# A minibinder against a NifU N-terminal domain

The binder covered a surface near the start of the target chain: a short helix bearing a methionine and two phenylalanines, its flanking loops, and a neighboring glycine-rich turn. The target was a NIF system FeS cluster assembly NifU N-terminal domain-containing protein.

Target sequence: MEEYSAKVMEHFFNPRNVGTMDDADGIGEVGNPRCGDIMRMYIKVKEDKITDIKFQTFGCGAAVATSSMVTEMVKGKDLDEALKITNKEVAEALDGLPPVKMHCSNLAEAGIKAAIDDYRKKNESKE

Starting binder, 84 residues: GLSKEELVRLLQKLAFEVVSKADSDEEIYEYVRKLVEVVREMEPSASSKKIYFFLYRLLRDFSDDEEKVERIQEIVARYLKELQ

Here is the predicted structure of the unmutated complex.
Amino acid sequence: MEEYSAKVMEHFFNPRNVGTMDDADGIGEVGNPRCGDIMRMYIKVKEDKITDIKFQTFGCGAAVATSSMVTEMVKGKDLDEALKITNKEVAEALDGLPPVKMHCSNLAEAGIKAAIDDYRKKNESKE
Amino acid sequence: GLSKEELVRLLQKLAFEVVSKADSDEEIYEYVRKLVEVVREMEPSASSKKIYFFLYRLLRDFSDDEEKVERIQEIVARYLKELQ
């Protein structure tokens, strides 16, 4: 049986940065066909830094815990620095994840990338 | 009492057992009582709403049997109402 660490359970039970953001500068929505979950990420950006971030997911405990951890890790970072944070680093910060749950945790990484891509696309369209 | 690590291990053991071993409503009820007790020991200030959604996700992590999970979760809701 797969077993979540105490740190995963703490972030699963008390996730940071859960919610929506009405005035988001970028919104990313991604699905994970392997676990059927949807992840939505909302970011505020000022001077090329993520100044605030929120997420929503209806996914598994691993998806909740990894989103909680990675949103804490990217807050305050430049967009390019945020894009360098890997699913492996997030899992390590949580004292590991069951191997089968690594696919569910990819949602957070993809969600942040999608939100940043959304922000950048919107800024390219503006003069 | 039990450490946080021991409570987390017990919680996961109970979640696995209720989805895999409990058949009757009476058996499920006894597991639900224990699950809620462990969650409350881990997080004494947690609201019933928070406990409800946490257990729902946890049980889905241990079972693909959606009908079984929904049946257990109905008993979770009843038990949490009884505690009000």

Every structure here was computed, and every change in binding was a prediction rather than a measurement. Each step edited the current lead, the best design up to that point, and was compared with it.

## Binder helix 3 and the target's phenylalanines

Step 1 made the binder edits Q12M and R57M. Q12 had hydrogen-bonded to the backbone of target Y4, and R57 to that of target T57 and G59. The variant ranked worse. M12 added a contact with target M9, and M57 with target C60, but the hydrogen bonds vanished. Extra packing probably could not repay their loss.

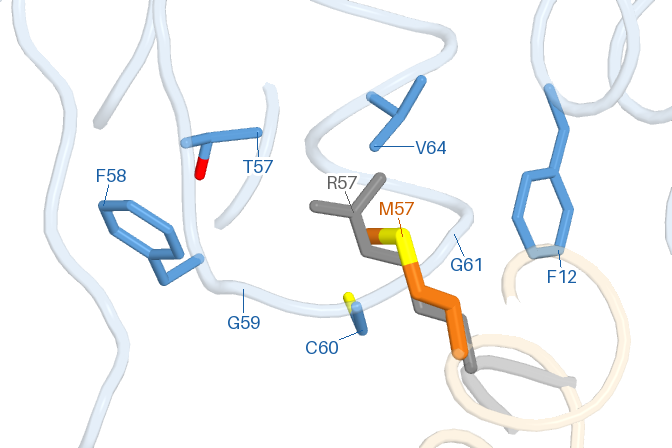
R57M near target F12, T57 and G59, with the old side chain gray, the new one orange and target residues blue. In every panel, a dashed line is a polar contact in that particular model; the text counts only contacts that most of the models share.

Step 2 combined K50Y, L58W and D61E. K50 had met target F13 and N14, L58 had rested against target M9 and F12, and D61 had bonded to target Y4, G61 and K101. The edits were predicted to destabilize the complex greatly. The binder could not be placed reliably, so crowding by the larger side chains was only a possible cause.

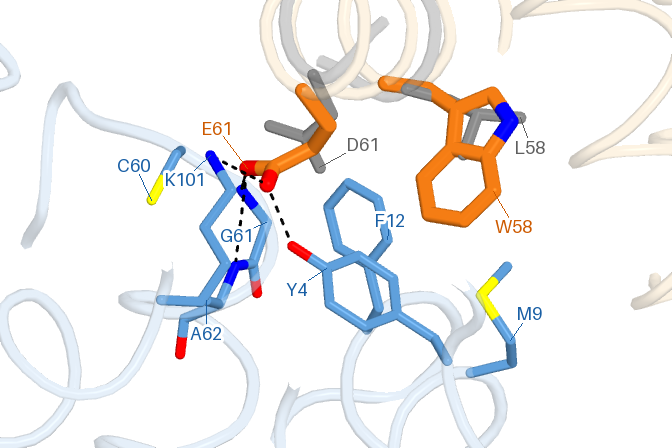
D61E and L58W beside target Y4, M9, F12 and K101.

Step 3 paired F54E with R57Q. F54 had contacted target M9, F12 and F13, while R57 had lain along target F12 and V64. This design ranked far worse and had no dependable binding geometry. Burying a carboxylate in that hydrophobic patch would plausibly be costly.

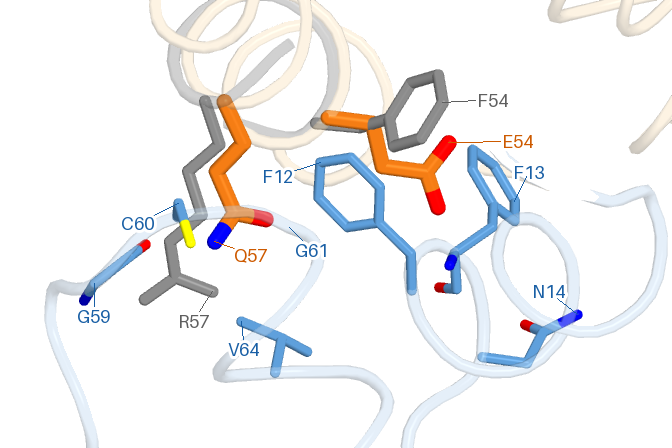
R57Q and F54E near target F12, F13 and G59, with the variant laid onto the earlier design's pose.

Step 4 tried F54V at the same patch and D61S, replacing the aspartate that formed a salt bridge with target K101. The pair was expected to hurt badly. V54 did not reach target M9, and S61 kept the bonds to target Y4 and G61 but exchanged the salt bridge for a backbone hydrogen bond. Thinner coverage of the patch may have contributed.

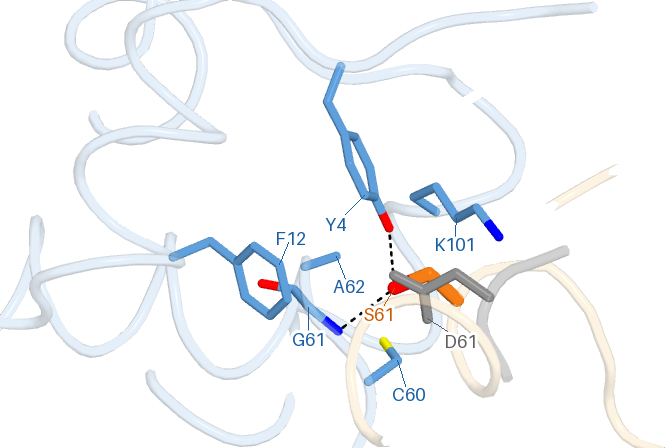
D61S among target Y4, G61 and K101.

## Around the target's first helix

Step 5 introduced K4Y and E43N. K4, in binder helix 1, had lacked a steady partner, while the loop residue E43 had touched target F13 and hydrogen-bonded to target N14. The variant ranked better and became the current lead. Binder Y4 now lay against target A6 and E10, N43 kept only the F13 contact, and binder M42 and K50 made new contacts with target F13. The tyrosine ring may have usefully widened the interface, although neither edit was tested alone.

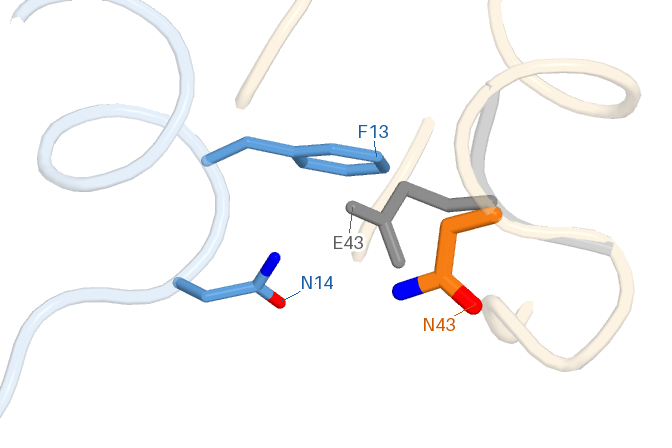
E43N beside target F13 and N14.

Step 6 made V8A and R57Q. V8 had faced target A6 and M9, and R57 had bonded to the backbone of target T57 and G59. Predicted to stabilize the complex, both edits were carried forward. A8 kept its partners, Q57 retained target F12 and the G59 bond, and binder L11 reached target M9. Alanine perhaps let the helices settle together while glutamine preserved a hydrogen-bond donor. The gain came despite losses elsewhere, including the salt bridge to target K101.

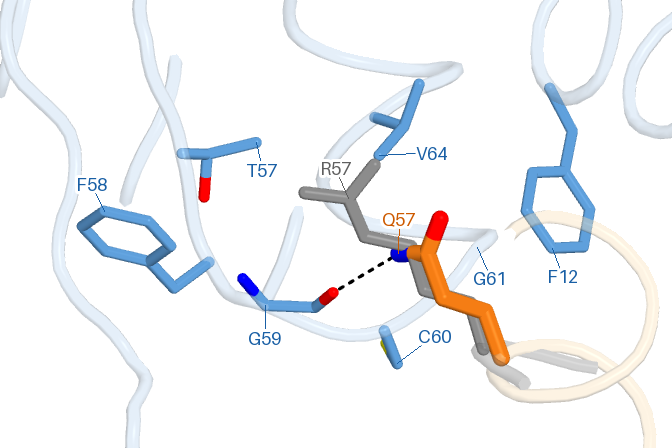
R57Q near target F12, T57, G59 and V64.

Step 7 tested N43L and F54I. In the current lead, N43 touched target F13 and bonded to target N14, while F54 contacted both target phenylalanines. The edits were expected to hurt. Each new side chain touched only target F13, suggesting that leucine sacrificed a polar interaction and isoleucine lacked the ring's reach.

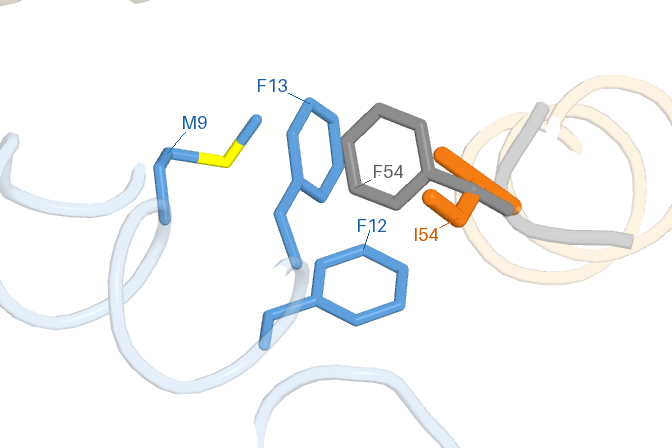
F54I facing target M9, F12 and F13.

Step 8 combined A46L and Q57F. A46 had sat against target F13, and Q57 had bonded to target G59. The result ranked far worse, with no trustworthy placement of the binder. Leucine may have crowded the loop, and phenylalanine could not have supplied glutamine's hydrogen bond.

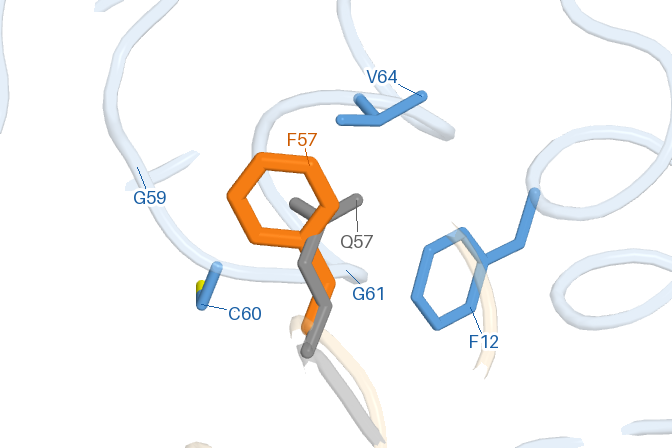
Q57F beside target F12, G59 and C60.

## Binder helix 1 and the target's N-terminal stretch

Step 9 made Y4V and A8M in the binder, where Y4 had touched target E10 and A8 had touched target A6 and M9. The pair was predicted to destabilize the complex strongly. V4 found no lasting partner, and M8 contacted target M9 and E10 but left A6. Losing the ring, adding bulk between the helices, or both could have been responsible.

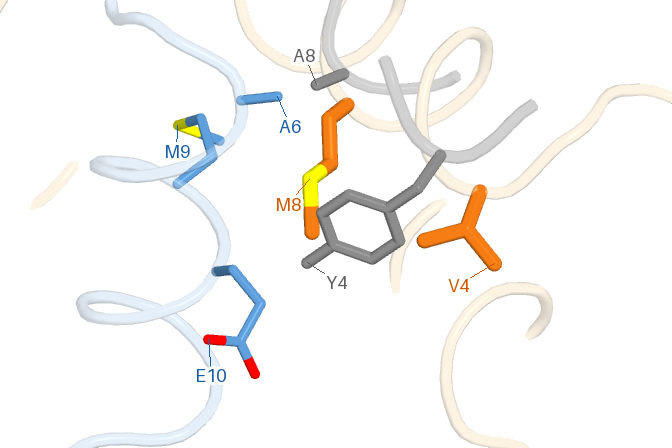
A8M and Y4V opposite target A6, M9 and E10.

Step 10 tried A8I and L58M, replacing two residues that had both contacted target M9. The design ranked far worse, and its position on the target was uncertain. A branched side chain may have fitted poorly at binder position 8, though L58M could equally have mattered.

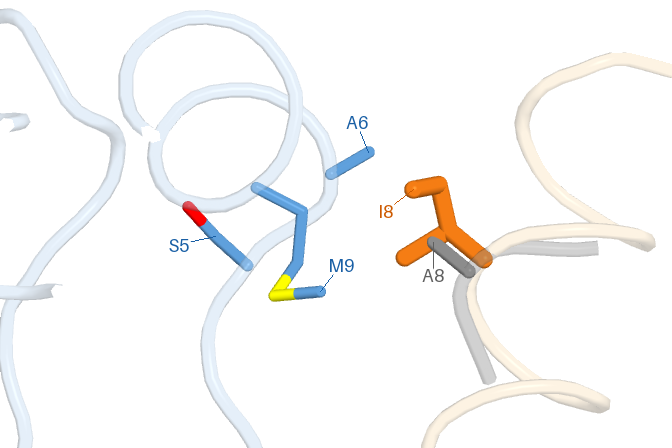
A8I near target S5, A6 and M9.

Step 11 introduced Q12W and Q57I. These glutamines had bonded to the backbone of target Y4 and G59, respectively. Replacing them was expected to hurt considerably. W12 spread across target M1 through Y4, I57 touched target F12 and C60, and the salt bridge to target K101 returned. Both backbone bonds were gone, however, and as in step 1, nonpolar contact seemed a poor substitute.

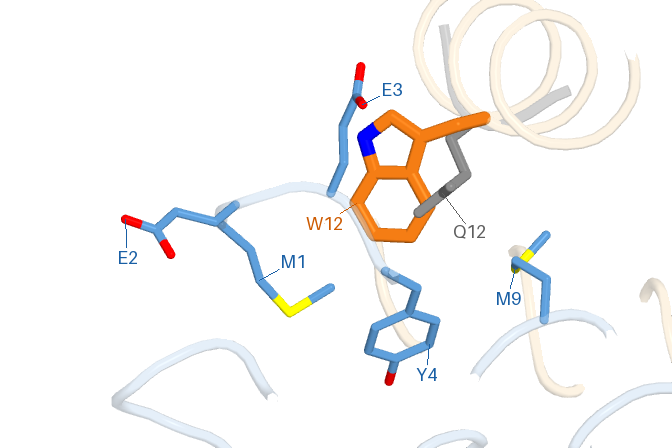
Q12W alongside target M1, E2, E3 and Y4.

## The hydrophobic center and its rim

Step 12 paired F54L with D61P. F54 had covered target F12 and F13, and D61 had hydrogen-bonded to target Y4 and G61. The variant ranked far worse, and no reliable arrangement emerged. Proline probably disturbed binder helix 3 as well as removing a polar side chain; leucine's share was unknown.

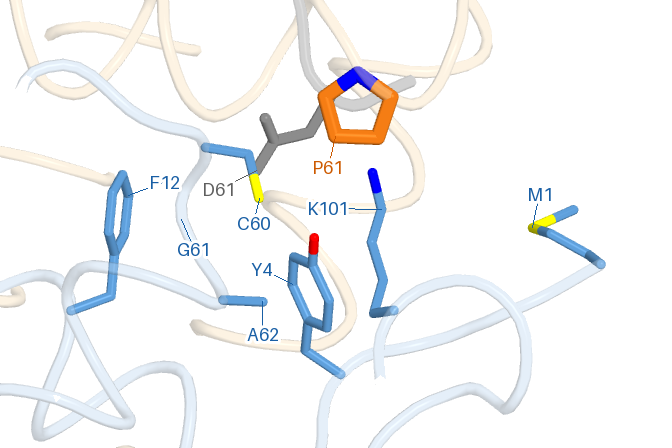
D61P near target Y4, C60 and G61.

Step 13 combined L11I, N43E and F54D. L11 had touched target M9, N43 target F13 and N14, and F54 the two target phenylalanines. Together the edits were predicted to destabilize the complex severely, and the new contacts could not be established. As in step 3, a charge facing the hydrophobic patch was a likely contributor.

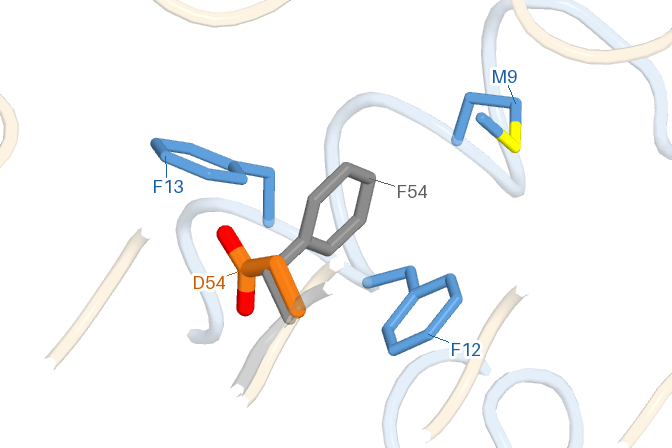
F54D facing target M9, F12 and F13, with the variant laid onto the earlier design's pose.

Step 14 made R9K, V39A and Y56L. R9 had only grazed target E3, V39 had contacted target F13, and Y56 had lacked a consistent target partner. This design ranked better and became the current lead. K9 rested against target E3, A39 kept target F13, and L56 remained off the interface. Binder M42 regained target F13 and binder F54 regained target M9, while the hydrogen bonds to target N14 disappeared. Repacking around the patch might have helped, but the contacts did not clearly explain the gain.

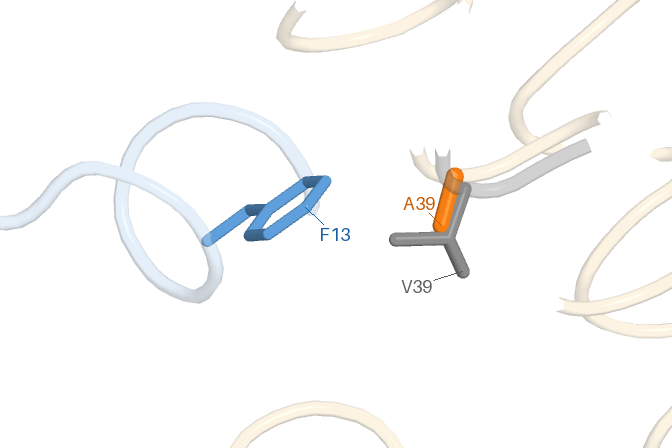
V39A beside target F13.

Step 15 tested F54P and Q57L. F54 had spanned target M9, F12 and F13, and Q57 had bonded to target G59. The edits were expected to hurt greatly. P54 lost target M9, and L57 kept target F12 without the hydrogen bond. Proline may also have strained the helix.

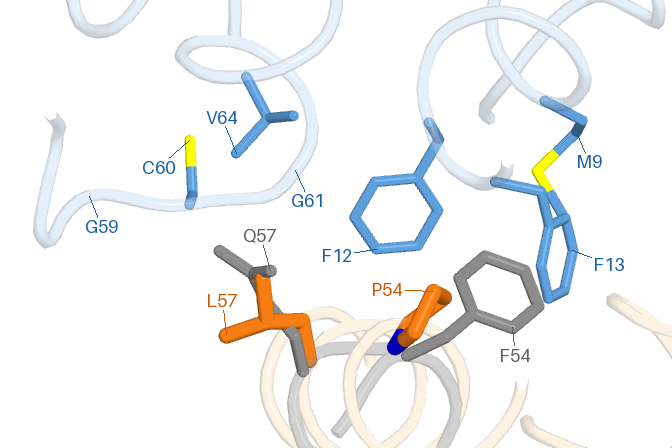
Q57L and F54P near target M9, F12, F13 and G59.

Step 16 tried K50Y and F54G. K50 had lain against target F13, next to F54 on the hydrophobic patch. The variant ranked far worse and could not be positioned with confidence. Glycine presumably left a cavity and loosened the helix, although K50Y, also present in step 2, may have contributed.

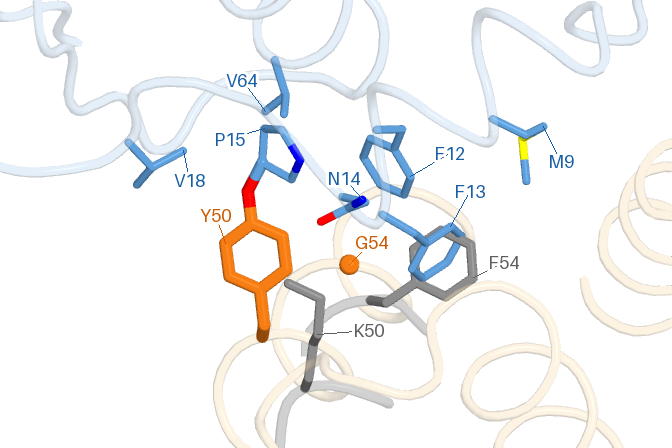
K50Y and F54G beside target M9, F12, F13 and N14.

## The whole interface

The best design came from step 14 and ranked far better than the start. It carried K4Y, V8A, R9K, V39A, E43N, Y56L and R57Q.

Final binder: GLSYEELAKLLQKLAFEVVSKADSDEEIYEYVRKLVEVAREMNPSASSKKIYFFLLQLLRDFSDDEEKVERIQEIVARYLKELQ

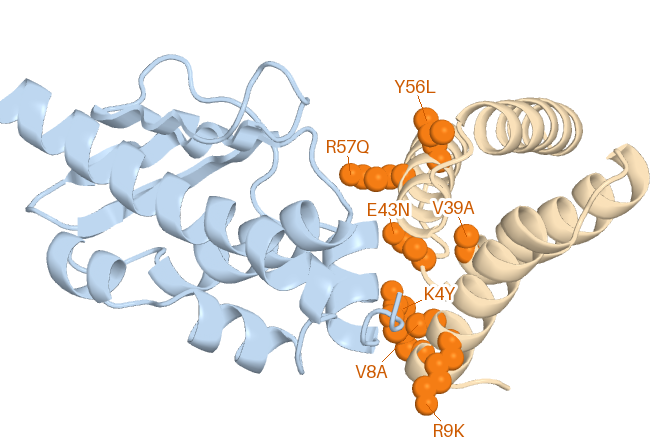
The final complex, with the target pale blue, the binder pale orange and side chains that differ from the start as orange spheres.

Because edits always came in groups, the preferences at single positions remained inferences. The predictions favored a hydrophobic center, with binder F54 and L58 covering target M9 and F12, and binder positions 39, 42, 43, 46, 50 and 51 joining F54 around target F13. Every variant that replaced F54 ranked worse, even when the substitute was hydrophobic.

Around that center, they favored polar side chains able to bond to the target backbone: binder Q12 to target Y4, Q57 to target G59, and D61 to target G61. They also favored small residues at binder positions 8, 39 and 46, and a tyrosine at position 4 against target E10. The bonds to target N14 and the salt bridge to target K101 appeared dispensable. What the predictions disfavored in the binder was charge or lost bulk at position 54, large residues at position 8, proline or glycine within helix 3, and hydrophobic replacements for the side chains that bonded to the target backbone.